Substitutions in a minibinder against RimP

The target is ribosome maturation factor RimP from Mollicutes.

Target sequence: MKNFASIKDEIQKIAESILKEYNLQIYEINNFFDFESDVLQILVEDITEPNKALDFDSIISSNEKLSDALENFPGLSEPYMLEVASAGIEKPIRSKDELVKAVNSYIHVELNQEKNTSSEIEGILLDFDVNKDTFRITYFLKGQKKKVDFKYEQVKFARYAVKF

Starting binder sequence: EDNFDQLFNIVLKHAEALGLSYDAVVRHFARKFLVILGSPKYEDRAQRLVRRGLERVKSAKDKEGLRRVLRDEYDRAMRQ

Computed backbone of the complex, before any changes:
Amino acid sequence: MKNFASIKDEIQKIAESILKEYNLQIYEINNFFDFESDVLQILVEDITEPNKALDFDSIISSNEKLSDALENFPGLSEPYMLEVASAGIEKPIRSKDELVKAVNSYIHVELNQEKNTSSEIEGILLDFDVNKDTFRITYFLKGQKKKVDFKYEQVKFARYAVKF
Amino acid sequence: EDNFDQLFNIVLKHAEALGLSYDAVVRHFARKFLVILGSPKYEDRAQRLVRRGLERVKSAKDKEGLRRVLRDEYDRAMRQ
């Protein structure tokens, strides 16, 4: 989604008023590409009890109302998939130290374009080479195991993931 | 309208606007199923939903066929 950084604050303002009706607050707003679509992800938690398991009907209804409210927002004229989701399932990885802790986990990572790397990779974070300051992720493409090396400075977005 | 219909309609509304393949619809549906339920214990069920859903939508000819496949797999995933 182009311009995500420039519209994020306005999306947050629109979403906050709607989510409050369901006793929900925003944990984080993310943008990533998955399953053929730009995804606008709004991670939410209960205002009163942030670790509380969220009610299915509240998530569904807030998603519907938020989708309607964003239809007329000029910054989102291009198509996207809206996802209102619990903050506790696919946690964002927000720092280099957190990414090191995610070694051996299945993650989703978006990399700034370089000649030898895909922009978006989902797979097992194999290791971090301290001497080279380099992470290695492995994934399968058409049944073939691939490996990609990257530095944290290349990471645009990262999160824990579930293989689907 | 039940929870399946609500979830399916949310996914389909965006999927039609985006022109998504049925494979992508199955995957978006399974992720929303997992993240809305908010518990890691549903991870295996969501993964099985994807595996079976991707195979079955190969023979789905239209959105009603897609709805039927996803309804069947949703009901299977929700049974204890």

Nothing here rests on measurement: every structure and outcome is a prediction.

1. What does A46V, in helix 3 of the starting binder, do? Result: The predicted effect is neutral. Alanine rests against target F164, whereas valine finds no lasting partner, and binder V35 also loses target I89. These contacts seem to matter little here, and the starting design remains the current lead.

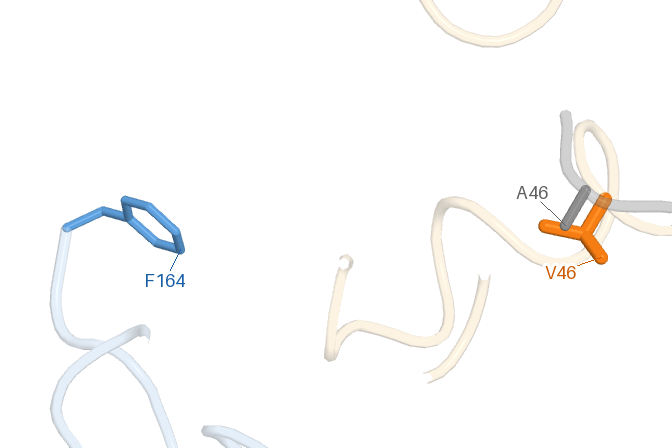
A46V beside target F164, with the old side chain in gray, the new one in orange and the target residue in blue. Here and below, any dashes link polar atoms that lie close in one sampled model; the text goes by what most predictions agree on, which may be fewer bonds.

2. How does I36L, in helix 2, compare with the current lead? Result: The two are about level in silico, so I36 stays. Both side chains lie against target F56 and I59, suggesting that this hydrophobic patch accepts either branching pattern.

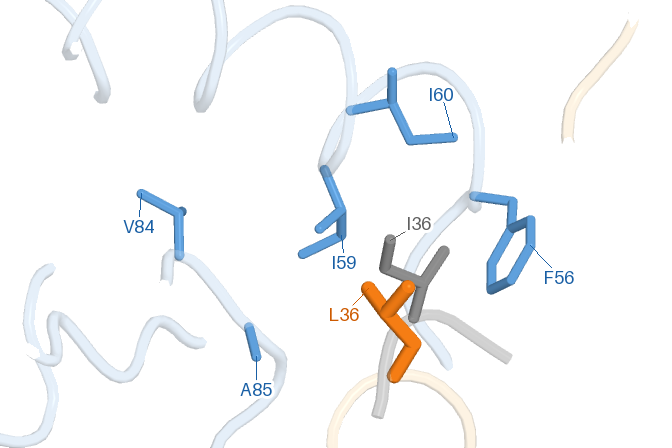
I36L with target F56, I59, I60, V84 and A85.

3. What follows from V35M, also in helix 2? Result: The modelled interface improves greatly, and this design becomes the current lead. Valine touches target A85 and I89. Methionine keeps A85, and its backbone forms a hydrogen bond with the backbone of target S86. The longer side chain, unbranched near the main chain, may let the two backbones settle together. The gain comes even though binder H28 loses its hydrogen bond to the target D34 backbone and binder K32 leaves target M81.

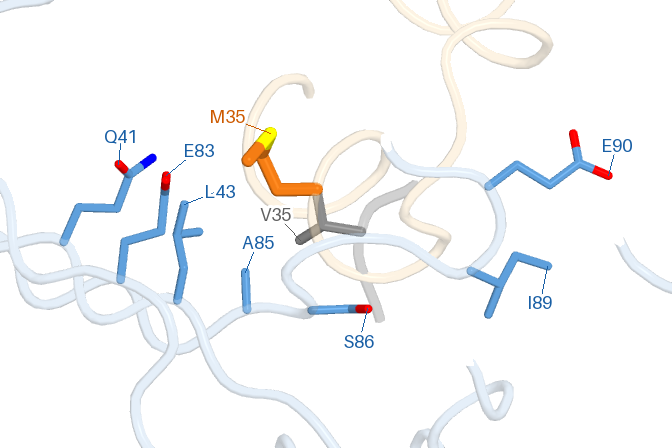
V35M among target residues including A85, S86, I89 and E90.

4. What happens with L20H, in the loop between helices 1 and 2? Result: The design underperforms badly in silico, and L20 is kept. Histidine meets target E36 and S37 just as leucine does. Nearby, however, binder L18 loses target S37 and M81, and binder H28 loses its hydrogen bond to S37, although binder K32 regains M81. The more polar, rigid ring may unsettle the fit around the loop.

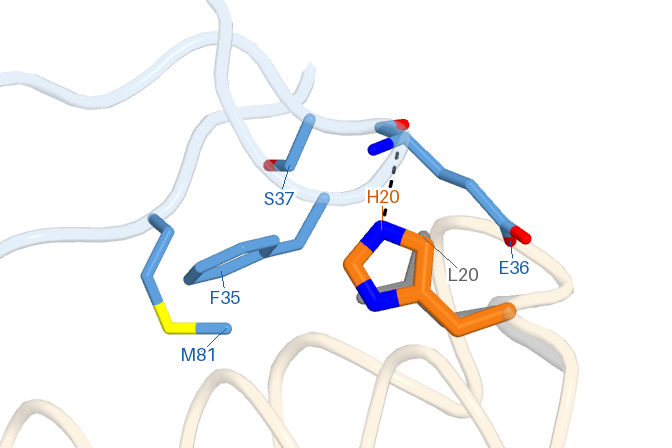
L20H with target F35, E36, S37 and M81.

5. How does the design fare with F33V, in helix 2? Result: The modelled interface holds steady, and the substitution is not adopted. Phenylalanine has no consistent target partner and valine only grazes target F56, so this position probably contributes little directly. Binder K32 picks up target M81, while binder R31 fits less closely against target E83.

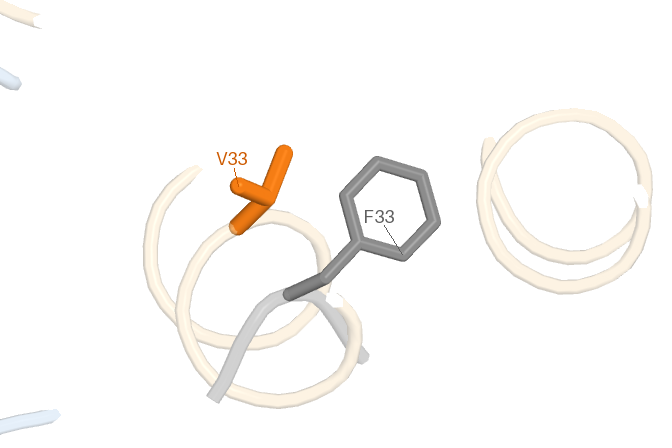
F33V, with no target residue near enough to be drawn.

6. What is the effect of R31F, in helix 2? Result: The predicted effect is negative, and R31 stays. Arginine forms salt bridges with target D34 and E83 and lies against target F32 and F35. Phenylalanine touches target F35, E83, E90 and F164 but cannot pair with a charge. Its new contacts apparently do not repay the lost salt bridges.

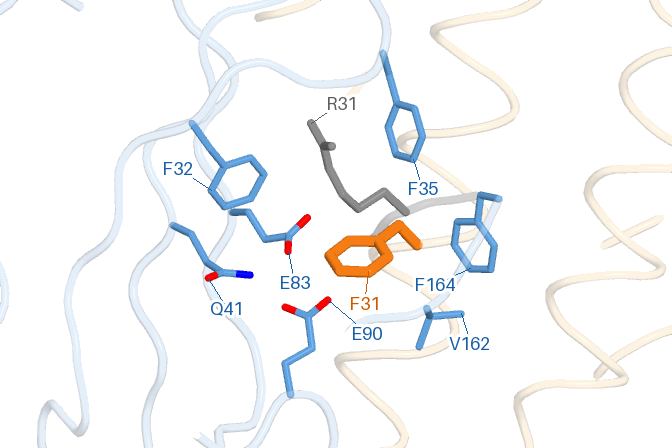
R31F among target residues including F35, E83, E90 and F164.

7. What does R31M do at the same position? Result: It underperforms in silico and is set aside. Methionine is long and flexible like arginine, but it is uncharged and reaches only target F35 and F164. Binder H28 regains the target D34 backbone and binder K32 regains target M81, yet both salt bridges are gone. Length alone seems insufficient.

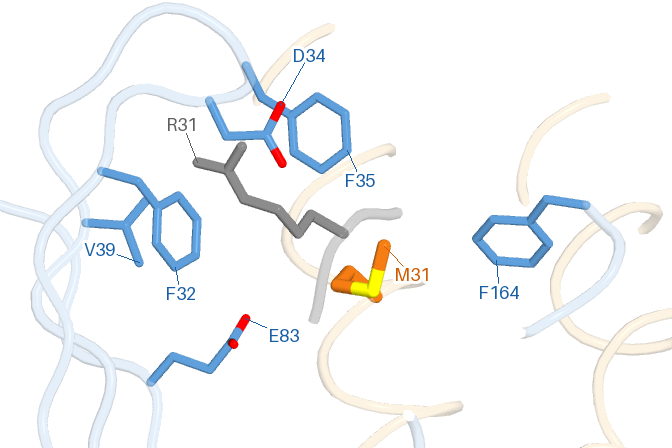
R31M with target F32, D34, F35, V39, E83 and F164.

8. How does Q6R, in helix 1, affect the design? Result: It outperforms the current lead in silico by a wide margin and is carried forward alongside V35M. Glutamine merely rests on target I60. Arginine keeps that contact, forms salt bridges with target D57 and E64, and hydrogen bonds to target S61. A long, positive side chain plausibly suits this acidic helix face well enough to outweigh binder I10 losing touch with I60.

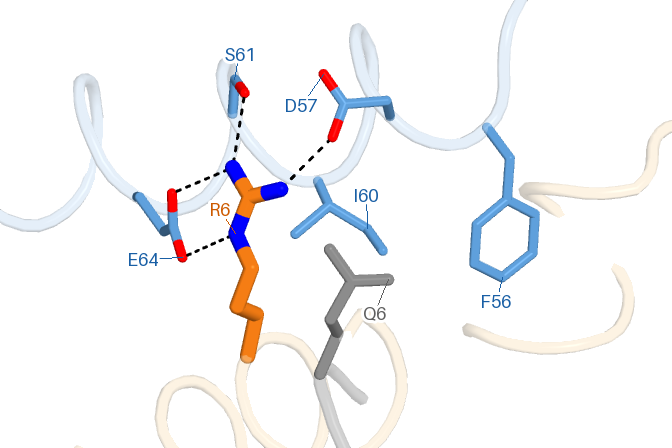
Q6R with target F56, D57, I60, S61 and E64.

9. What comes of making R31G in this new lead? Result: The modelled interface deteriorates sharply, so arginine is retained. Glycine gives up the salt bridges to target D34 and E83 and the contacts with target F32, F35 and F164. Binder R27 and A30 also lose F164 and binder L34 loses target I89, though binder Y74 gains target F56. Besides removing the side chain, glycine may destabilize the helix, which could explain why it costs more than phenylalanine or methionine.

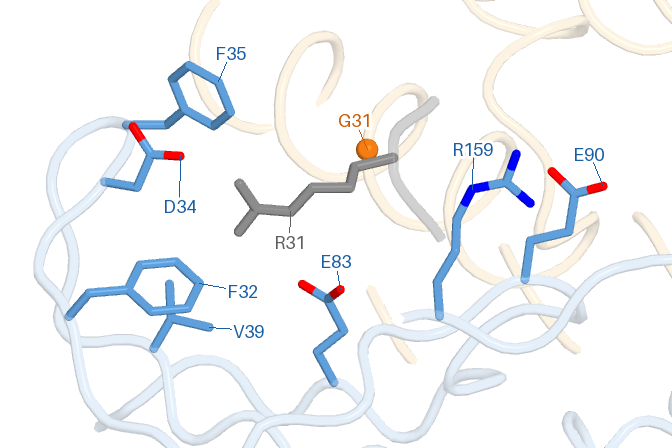
R31G among target residues including F32, D34, F35 and E83.

10. Where does I10L, in helix 1, leave the design? Result: The predicted effect is negative, and I10 remains. Both isomers touch target N63 and E64, so the direct contacts do not explain the difference. Elsewhere, binder H14, L20 and A46 lose their packing against target Y80, S37 and F164, respectively, perhaps reflecting a small shift of the whole binder.

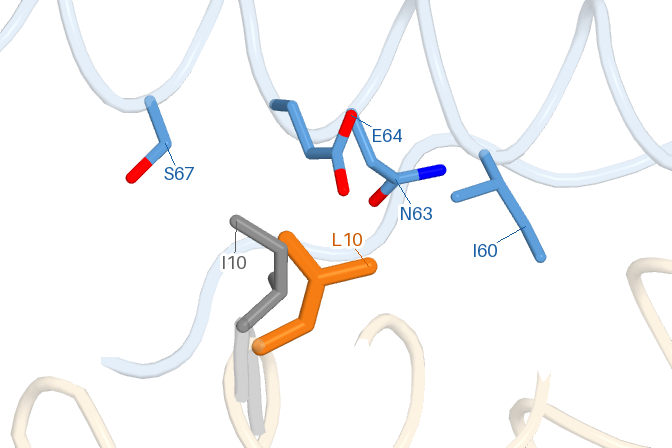
I10L with target I60, N63, E64 and S67.

11. What does R6N, in helix 1, do? Result: The design underperforms heavily in silico, and R6 is kept. Asparagine touches only target I60, giving up the salt bridges to target D57 and E64 and the hydrogen bond to target S61. Binder I10 regains I60, while binder L20 loses target S37. Asparagine and glutamine both trail arginine, which suggests that this site rewards charge and reach.

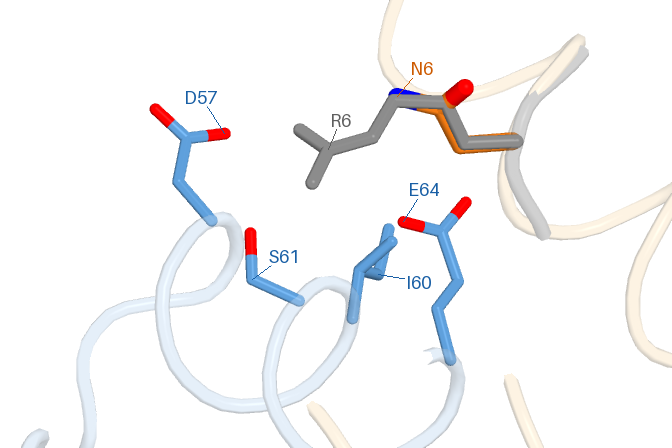
R6N with target D57, I60, S61 and E64.

12. How does R27K, in helix 2, compare? Result: There is essentially no predicted change, and the current lead stands. Lysine still lies against target F35 but lacks arginine's hydrogen bond to the target F164 backbone. Binder A30 and L34 also leave F164, while binder Q47 gains it. The hydrogen bond appears dispensable, at least when a long, positive side chain remains.

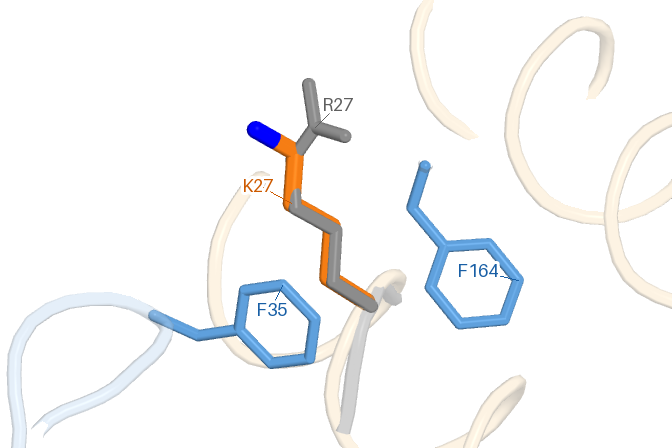
R27K with target F35 and F164.

13. What happens with R31W, in helix 2? Result: The modelled interface deteriorates, and the substitution is dropped. Tryptophan touches target F35 and hydrogen bonds to target E83, but its neutral ring cannot reproduce the salt bridges to target D34 and E83, which is the likely cost. Binder R6, A30 and L34 also lose packing against target E64, F164 and I89, respectively.

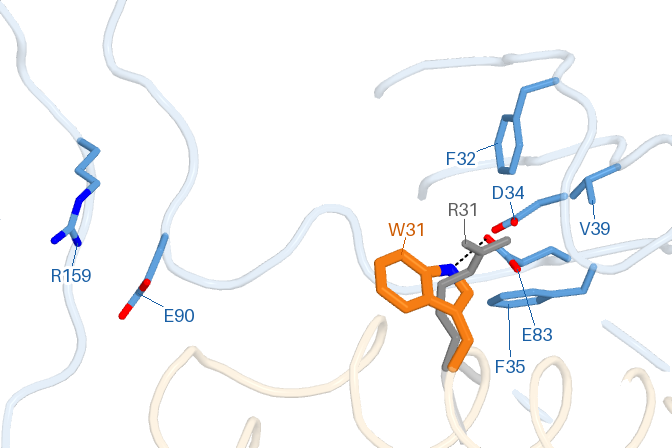
R31W among target residues including F32, D34, F35 and E83.

14. What is the effect of L7M, in helix 1? Result: The design roughly ties with the current lead in silico, so L7 stays. Leucine only brushes target I60, while methionine settles against target F56. This extra hydrophobic contact brings no evident advantage.

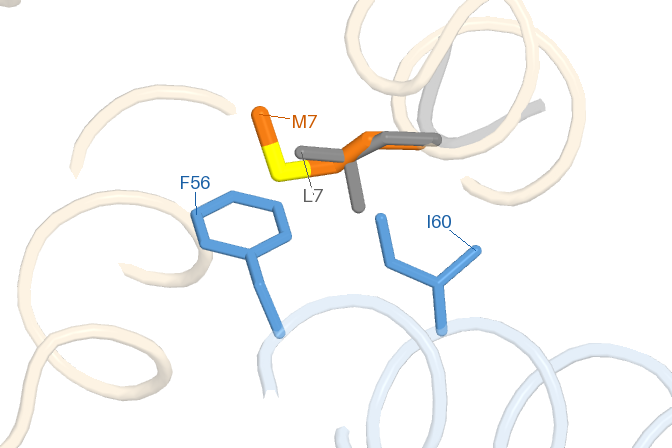
L7M with target F56 and I60.

15. How does the design fare with A17L, in helix 1? Result: The predicted effect is negative, and alanine is retained. Either residue makes only glancing contact with target P79. With leucine, binder K13 loses its hydrogen bond to target S67, and binder R6 and H14 lose packing against target E64 and L82, respectively, though binder K32 regains target M81. The added bulk may nudge helix 1 out of position.

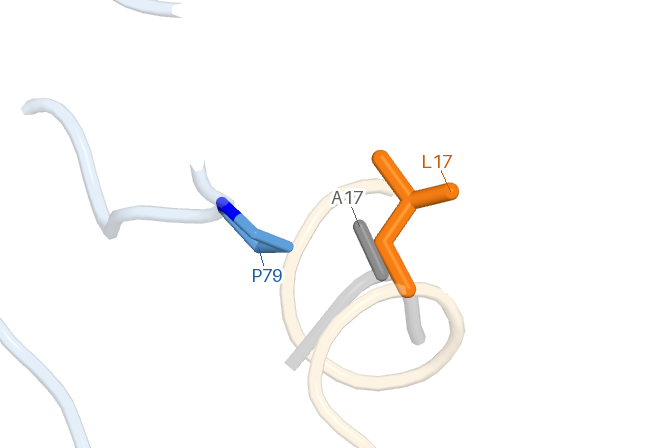
A17L beside target P79.

The best design overall is Q6R/V35M, which far outperforms the starting binder in silico and has a confidently predicted interface.

Final binder sequence: EDNFDRLFNIVLKHAEALGLSYDAVVRHFARKFLMILGSPKYEDRAQRLVRRGLERVKSAKDKEGLRRVLRDEYDRAMRQ

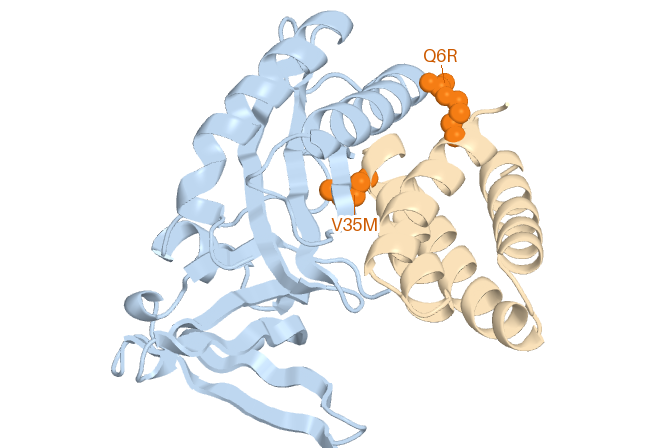
The final complex, with the target in pale blue, the binder in pale orange and the Q6R/V35M side chains as orange spheres.

The predictions favor a binder that meets two acidic patches with arginine. Binder R6 pairs with target D57 and E64, while binder R31 pairs with target D34 and E83 and lies against the neighboring aromatic rings. They also favor methionine over valine at binder position 35, which in the final model touches target A85, I89 and E90 and shares a backbone hydrogen bond with target S86.

Around these anchors, the models prefer the binder's hydrophobic I10 and L20 and its small A17. Binder position 36 covers target F56 and I59 with either isoleucine or leucine, and position 27 accepts arginine or lysine. L7M, F33V and A46V each make little difference. The choices predicted to be worth avoiding in the binder are neutral amides at 6, uncharged residues at 31 (glycine above all), histidine at 20, and leucine at 10 or 17.